# Side-chain changes in a minibinder against a Lokiarchaeota STAS/SEC14 domain-containing protein

## The starting design and its site

The starting design was a 64-residue minibinder that laid two helices against a STAS/SEC14 domain-containing protein from Candidatus Lokiarchaeota. All structures here were computed, and the effects on binding are estimates from them that have not been tested by experiment.

Target sequence (possibly one domain of the protein): MKRGNQYYSVEADQEKNRVHFVMQGTIPDVETISNFEPDWHTTVGELKSGFTILGDLSKCAPLPEDVEALNQQVQGWLMQQGCSKVAQLVGDLNVMSQVNSFAERSGMKNVLRAFNIRRTAEMWLDMK

Starting binder sequence: SRAAEFKELMIEELENFRKMGMSPEKLAKFAKERTADLEEHEKQEAEEEEAERTGGFFAKKKKN

This is the structural model for those sequences.
């Protein structure tokens, strides 16, 4: 079941044990995405430990500080729930730099990576 | 093959980042990372091909 609003969506893919995540547009504040945390919690509840995430941020404008903090908090929780790999599609070098910097600071360089091509990201996620 | 497909996509991805203005230093670091991923695809593909040959050979022997 797909959950979210016009700014984000999360959907469990039980066959691949994967979350399909989208973030798009210009998100002005955390109130605009007030269901973000519960939607993630419910969606991950449909999956097993070792799940992967395919995130599409290619159409997303830079996030305000409070929204970015919420997104990073949720990422930390996802790793605690047994997320094994995160591939994030980017369309902007600034977004790519933010993703790579976060992965490096958090010690997640081996599990969180930016991609420009969806098929490349999918192939990386499918690697055992 | 998956490895051949990944290689073609990797080259396209590197070109996209170059056109977007990624610095030569960052592009080289990215390419090194993707080359390692390509090698892993090649390794896994070779292991799968060997498993299919061994499994098929074993199955023929067991029919007796």
């Amino acid at each position: 079941m797909k959950r979210g609003n016009q700014y984000y969506s999360v959907e469990a893919d039980q066959e691949k044990n994967r979350v399909h995540f989208v973030m798009q547009g210009t998100i002005p504040d955390v109130e605009t995405i007030s269901n973000f945390e519960p939607d993630w919690h419910t969606t991950v509840g449909e999956l097993k430990s070792g799940f992967t995430i395919l995130g599409d941020l290619s159409k997303c404008a830079p996030l305000p500080e409070d929204v970015e903090a919420l997104n990073q908090q949720v990422q930390g929780w996802l790793m605690q729930q047994g997320c094994s790999k995160v591939a994030q599609l980017v369309g902007d070098l600034n977004v790519m730099s933010q993703v790579n910097s976060f992965a490096e600071r958090s010690g997640m360089k081996n599990v969180l990576r930016a991609f420009n091509i969806r098929r490349t990201a999918e192939m990386w996620l499918d690697m055992k | 093959s998956r490895a051949a497909e990944f290689k073609e996509l990797m080259i396209e991805e590197l070109e996209n980042f170059r056109k977007m203005g990624m610095s030569p230093e960052k592009l080289a670091k990215f390419a090194k990372e993707r080359t390692a991923d390509l090698e892993e695809h090649e390794k896994q593909e070779a292991e799968e091909e060997e498993a299919e040959r061994t499994g098929g050979f074993f199955a023929k022997k067991k029919k007796n």

The binder's first helix ran from a target helix bearing R119, T120 and M123, past the target's F115, N116 and I117, to a largely nonpolar patch around its V90, L93 and M96. The binder's second helix returned over the target strand containing R113 and A114 and reached the target's W124 and M127.

Each variant was made from, and compared with, the best design so far, called the template. All changes were in the binder.

## Contacts along both helices

Variant 1, E5→R + N16→V + Q44→S, was predicted to impair binding severely. In the template, E5 formed a salt bridge with target R119 and lay against target M123, N16 hydrogen-bonded to target N116, and Q44 only grazed target M127 and K128. The variant could not be placed reliably on the target. Setting one arginine opposite another is a plausible cause, but the three changes were not separated.

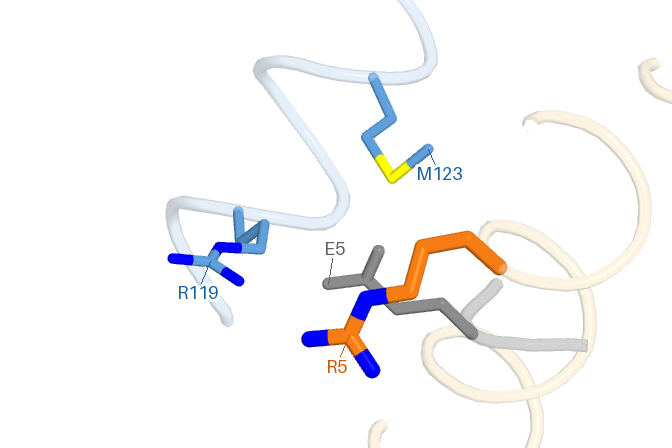
E5→R beside target R119 and M123, with the old side chain in gray, the new one in orange and target residues in blue. In every panel, a dashed line is a polar contact in that particular model; only those that persist from model to model count as bonds in the text.

In variant 2, R34→Y, predicted binding was greatly reduced. R34, in the second helix, had hydrogen-bonded to the backbone of target A114 and rested on target F115, despite lying near the like charge of target R113. Tyrosine kept only faint contact with target R113 and A114. New contacts from binder F6 and E13 did not compensate, suggesting that arginine's reach and backbone bond outweighed the repulsion.

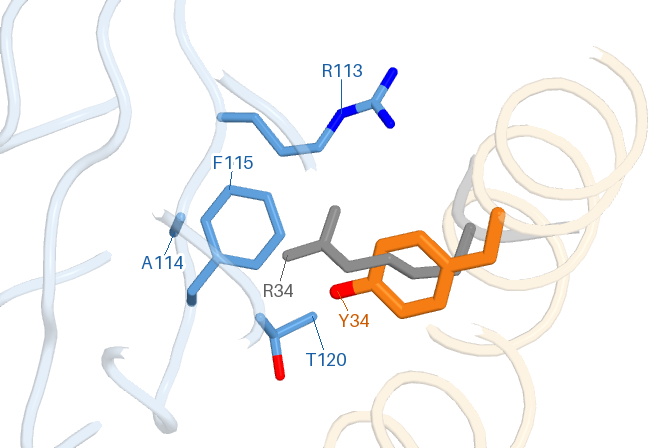
R34→Y with target R113, A114, F115 and T120.

Variant 3, F6→S, was expected to hurt binding. The phenylalanine had covered T120 and M123 on the target helix, whereas serine scarcely reached M123. Binder E5 also lost target M123, and binder M20 lost target D92. A small polar group probably left uncovered a surface better suited to a large nonpolar one.

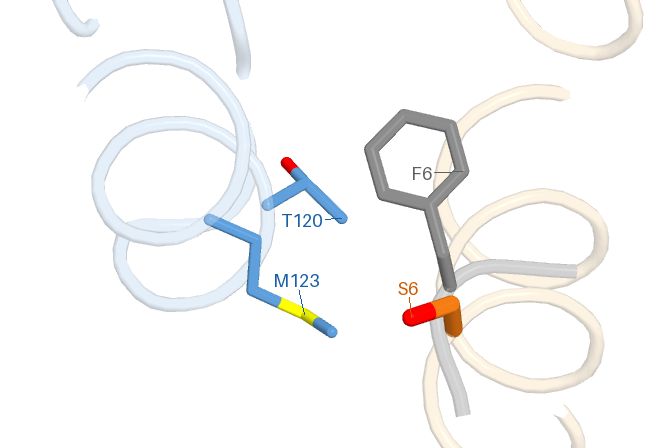
F6→S with target T120 and M123.

For variant 4, F17→S + Q44→W, the predicted effect was strongly negative. F17 had nestled among target V90, L93, M96 and N116, while Q44 sat at the edge of the site. No dependable bound arrangement emerged. Removing the well-surrounded ring seems the likelier cause, although the bulky tryptophan may have contributed.

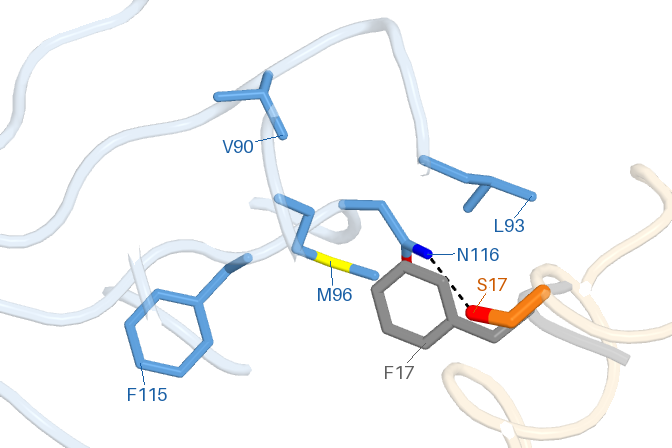
F17→S with target V90, L93, M96, F115 and N116.

Variant 5, D37→L, was predicted to improve binding. Aspartate had formed a salt bridge with target R113 and touched target W124. Leucine gave up the charge pair and lay against both residues. An arginine's carbon stem and a tryptophan ring offer nonpolar surface, which leucine probably covered without the cost of drawing a carboxylate out of water. This variant became the template.

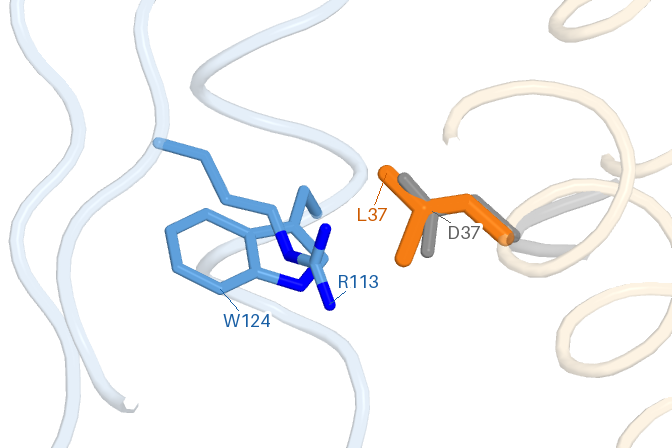
D37→L with target R113 and W124.

## The target's 115–117 segment and adjoining helix

Variant 6, L9→I + E13→F, was predicted to be very harmful. L9 had rested on target R119 and T120. E13 had lain along target F115, N116 and I117, with hydrogen bonding to N116 that included the target backbone. The variant's position on the target was uncertain. A phenyl ring cannot accept hydrogen bonds as a carboxylate does, and isoleucine branches closer to the backbone than leucine, so either change could have spoiled the fit.

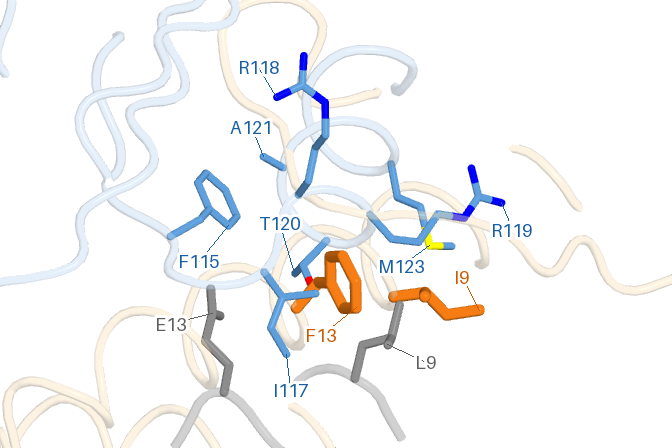
L9→I + E13→F, superimposed on the template's pose, with target F115, I117, R118, R119, T120, A121 and M123.

With variant 7, E12→I + E13→T + N16→Y, predicted binding was again sharply reduced. These first-helix residues had together gripped the target's 115–117 segment, E12 touching I117 while E13 and N16 hydrogen-bonded to N116. No trustworthy complex was obtained. Threonine may have been too short to replace glutamate, but its effect could not be distinguished from those of the other changes.

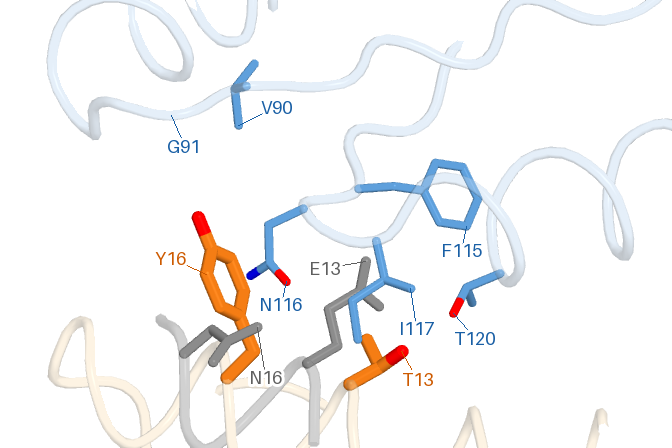
E13→T and N16→Y, overlaid on the template's pose, with target V90, G91, F115, N116, I117 and T120.

Variant 8, E5→D + F6→L + L37→A, was expected to hurt binding substantially. Aspartate kept the charge of E5 but lost its salt bridge with target R119 and its contact with target M123. Leucine at position 6 retained target M123 but not T120. Alanine at position 37 lost target W124 and hardly reached R113, and binder E40 lost target M127.

New contacts from binder E13 to target T120 and from binder Q44 to target K128 did not offset these losses. Each replacement was smaller than the original, so the result probably reflected thinner packing at several points.

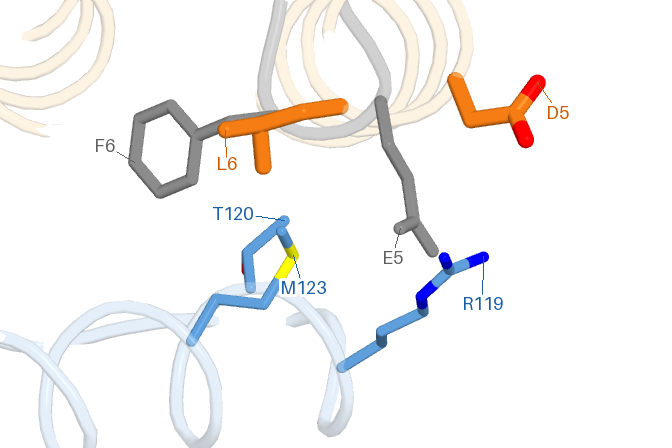
E5→D and F6→L with target R119, T120 and M123.

## The second helix and the two ends of the first

For variant 9, F30→K + H41→Q, the predicted effect was positive. In the second helix, F30 had touched target M96, whereas lysine hydrogen-bonded to the backbone of target A114. Glutamine at position 41 kept the histidine's contact with target M127 but not with M123.

Elsewhere, binder E33 gained a salt bridge with target R113, binder R34 no longer lay close to that arginine, and binder F6 reached target M127. Binder F17 lost target L93, and binder E40 lost target M127. Better polar pairing along the target strand may have outweighed the lost packing, though neither change could be credited alone. Both were carried into the new template.

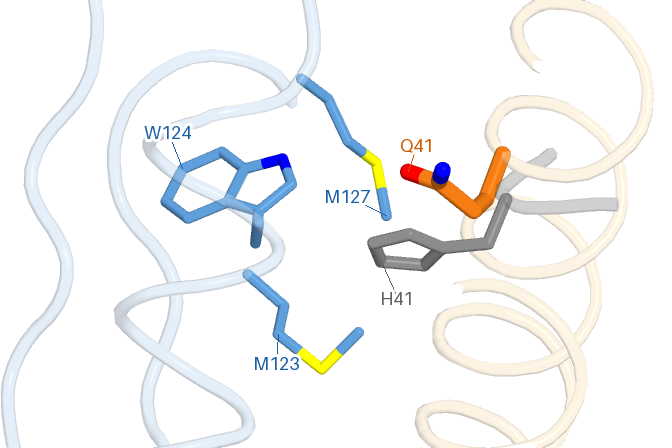
H41→Q with target M123, W124 and M127.

Variant 10, E5→H + L9→F, was predicted to impair binding greatly. Both original residues had engaged target R119, E5 through charge and L9 through nonpolar contact. The modeling did not settle on a convincing complex. Histidine lacks the negative charge, and phenylalanine may have crowded the target helix, but their separate effects remained unknown.

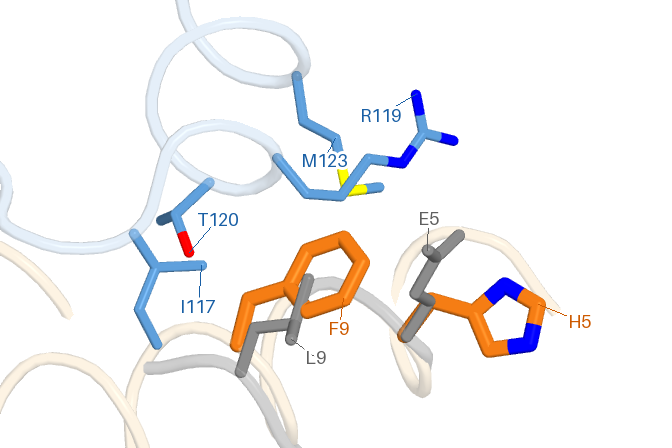
L9→F + E5→H, placed on the template's pose, with target I117, R119, T120 and M123.

In variant 11, M20→Q, predicted binding was reduced. Methionine, near the end of the first helix, had lain against the target loop at G91 and D92. Glutamine hydrogen-bonded to the backbone of target G91 and touched target L93. Binder F17 regained target L93 and binder K29 paired with target E104, while binder E13 and N16 lost some contact around the target's N116, I117 and T120. This mixed exchange did not clearly explain the result, although an amide may pay more than methionine for leaving water.

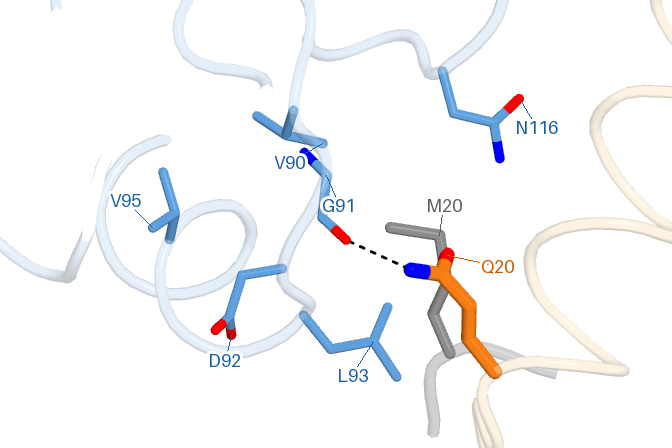
M20→Q with target V90, G91, D92, L93, V95 and N116.

Variant 12, E33→D + E40→Q + Q44→E, was expected to help binding. Aspartate at position 33 preserved both the packing and the salt bridge with target R113. Glutamine at position 40 rested on target M127, where glutamate had made no consistent contact. Glutamate at position 44 kept the template's contact with target K128, including a hydrogen bond to its backbone, and added target M127.

Binder E5 also packed more against target R119, although binder R34 again approached target R113, and binder E13 lost its contact with target T120 and its bond to the I117 backbone. Fuller coverage of M127 and an acid near K128 could account for the gain, but no change was isolated. All three entered the template.

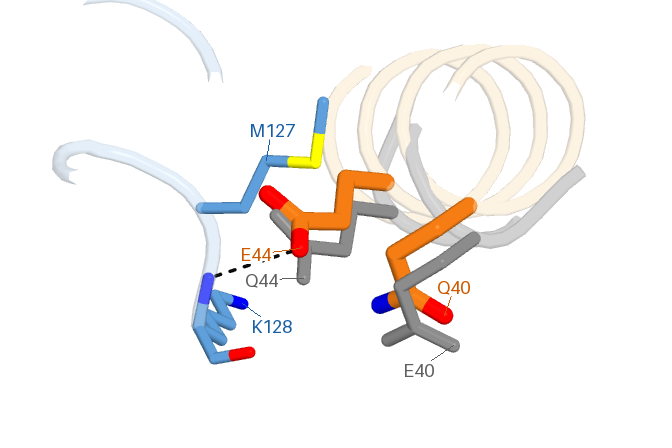
Q44→E and E40→Q with target M127 and K128.

## The first helix beside target L93 and N116

Variant 13, M20→K, was predicted to be highly harmful. M20 had covered target G91, D92 and L93, and with lysine the binder had no well-defined placement. The nearby acid, target D92, evidently offered no rescue. Together with the glutamine result, this suggested a position that prefers nonpolar character and tolerates a positive charge even less than an amide.

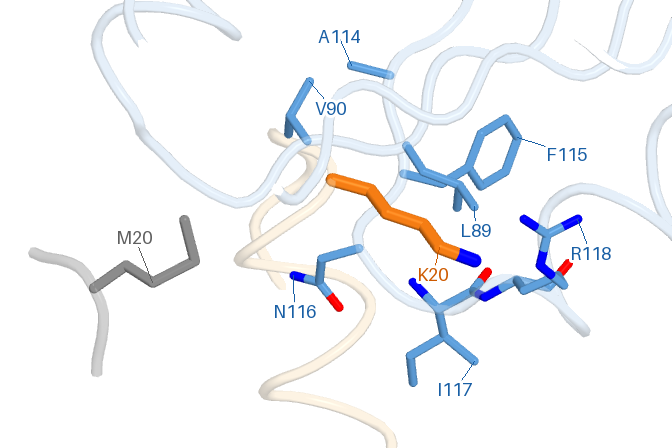
M20→K, superimposed on the template's pose, with target L89, V90, A114, F115, N116, I117 and R118.

With variant 14, N16→A, predicted binding was essentially unchanged. Asparagine had touched and hydrogen-bonded to target N116, which alanine only brushed, and binder K30 showed its bond to the target A114 backbone again. The asparagine's hydrogen bond probably added little over bonding with water. The template was retained.

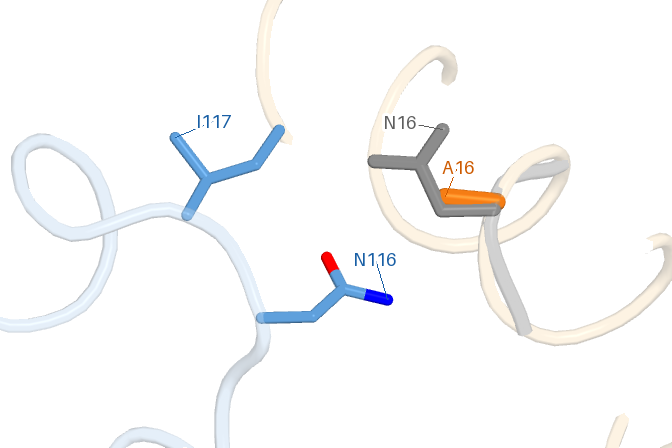
N16→A with target N116 and I117.

Variant 15, E5→W + F17→H, had a large negative predicted effect. E5 had lain on target R119 and M123 and paired with the arginine, while F17 had contacted target M96, F115 and N116. A bound position could not be assigned with confidence. Losing the acid and introducing a smaller, polar ring into a largely nonpolar site were both plausible causes.

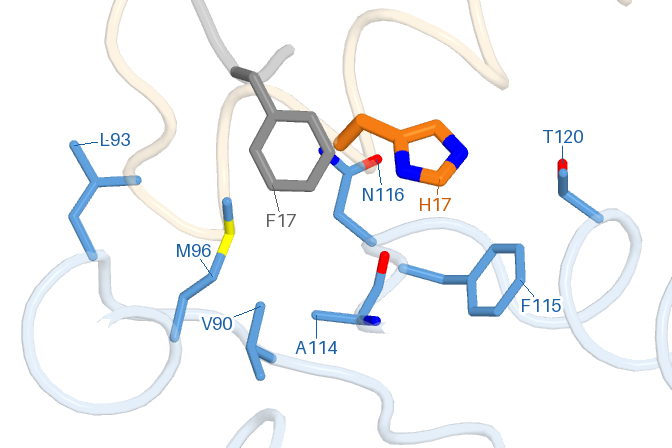
F17→H, overlaid on the template's pose, with target V90, L93, M96, A114, F115, N116 and T120.

Variant 16, N16→G, was predicted to be harmless but brought no gain. Glycine lost the hydrogen bond and nearly all contact with target N116, while binder M20 gained that residue and lost target D92. As with alanine, the side chain at position 16 appeared dispensable, and the template stayed as it was.

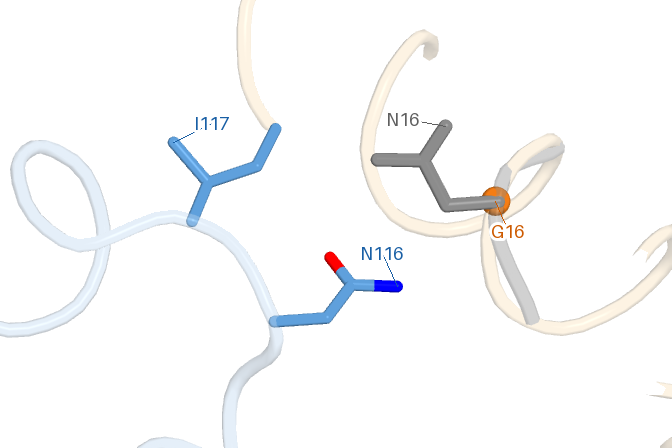
N16→G with target N116 and I117.

## The resulting interface

The best design overall was variant 12, carrying F30→K + E33→D + D37→L + E40→Q + H41→Q + Q44→E, all in the second helix. Its predicted binding was greatly improved over the start, and its interface was modeled with confidence.

Final binder sequence: SRAAEFKELMIEELENFRKMGMSPEKLAKKAKDRTALLEQQEKEEAEEEEAERTGGFFAKKKKN

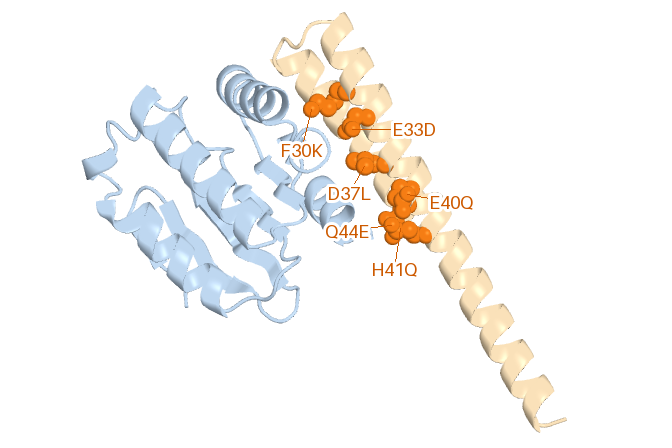
The whole final complex, with the target in pale blue, the binder in pale orange and side chains that differ from the start as orange spheres.

On the first helix, the predictions favored a large nonpolar residue at binder position 6, over target T120 and M123, and methionine at position 20, against the target's G91–L93. They also supported keeping E5 and L9 at target R119, E13 along the target's 115–117 segment, and F17 beside target M96 and F115, although these were changed only in combinations. Position 16 tolerated alanine or glycine.

On the second helix, the predictions favored R34 for the target A114 backbone and leucine at position 37 for target R113 and W124. With only combined changes as evidence, they also favored lysine at 30, aspartate at 33 opposite target R113, glutamines at 40 and 41 over target M127, and glutamate at 44 beside target K128.

The clearest things to avoid, according to the predictions, were serine at binder position 6, glutamine or lysine at 20, and tyrosine at 34. Every variant that replaced E5, L9, E13 or F17 was also predicted to bind far more weakly.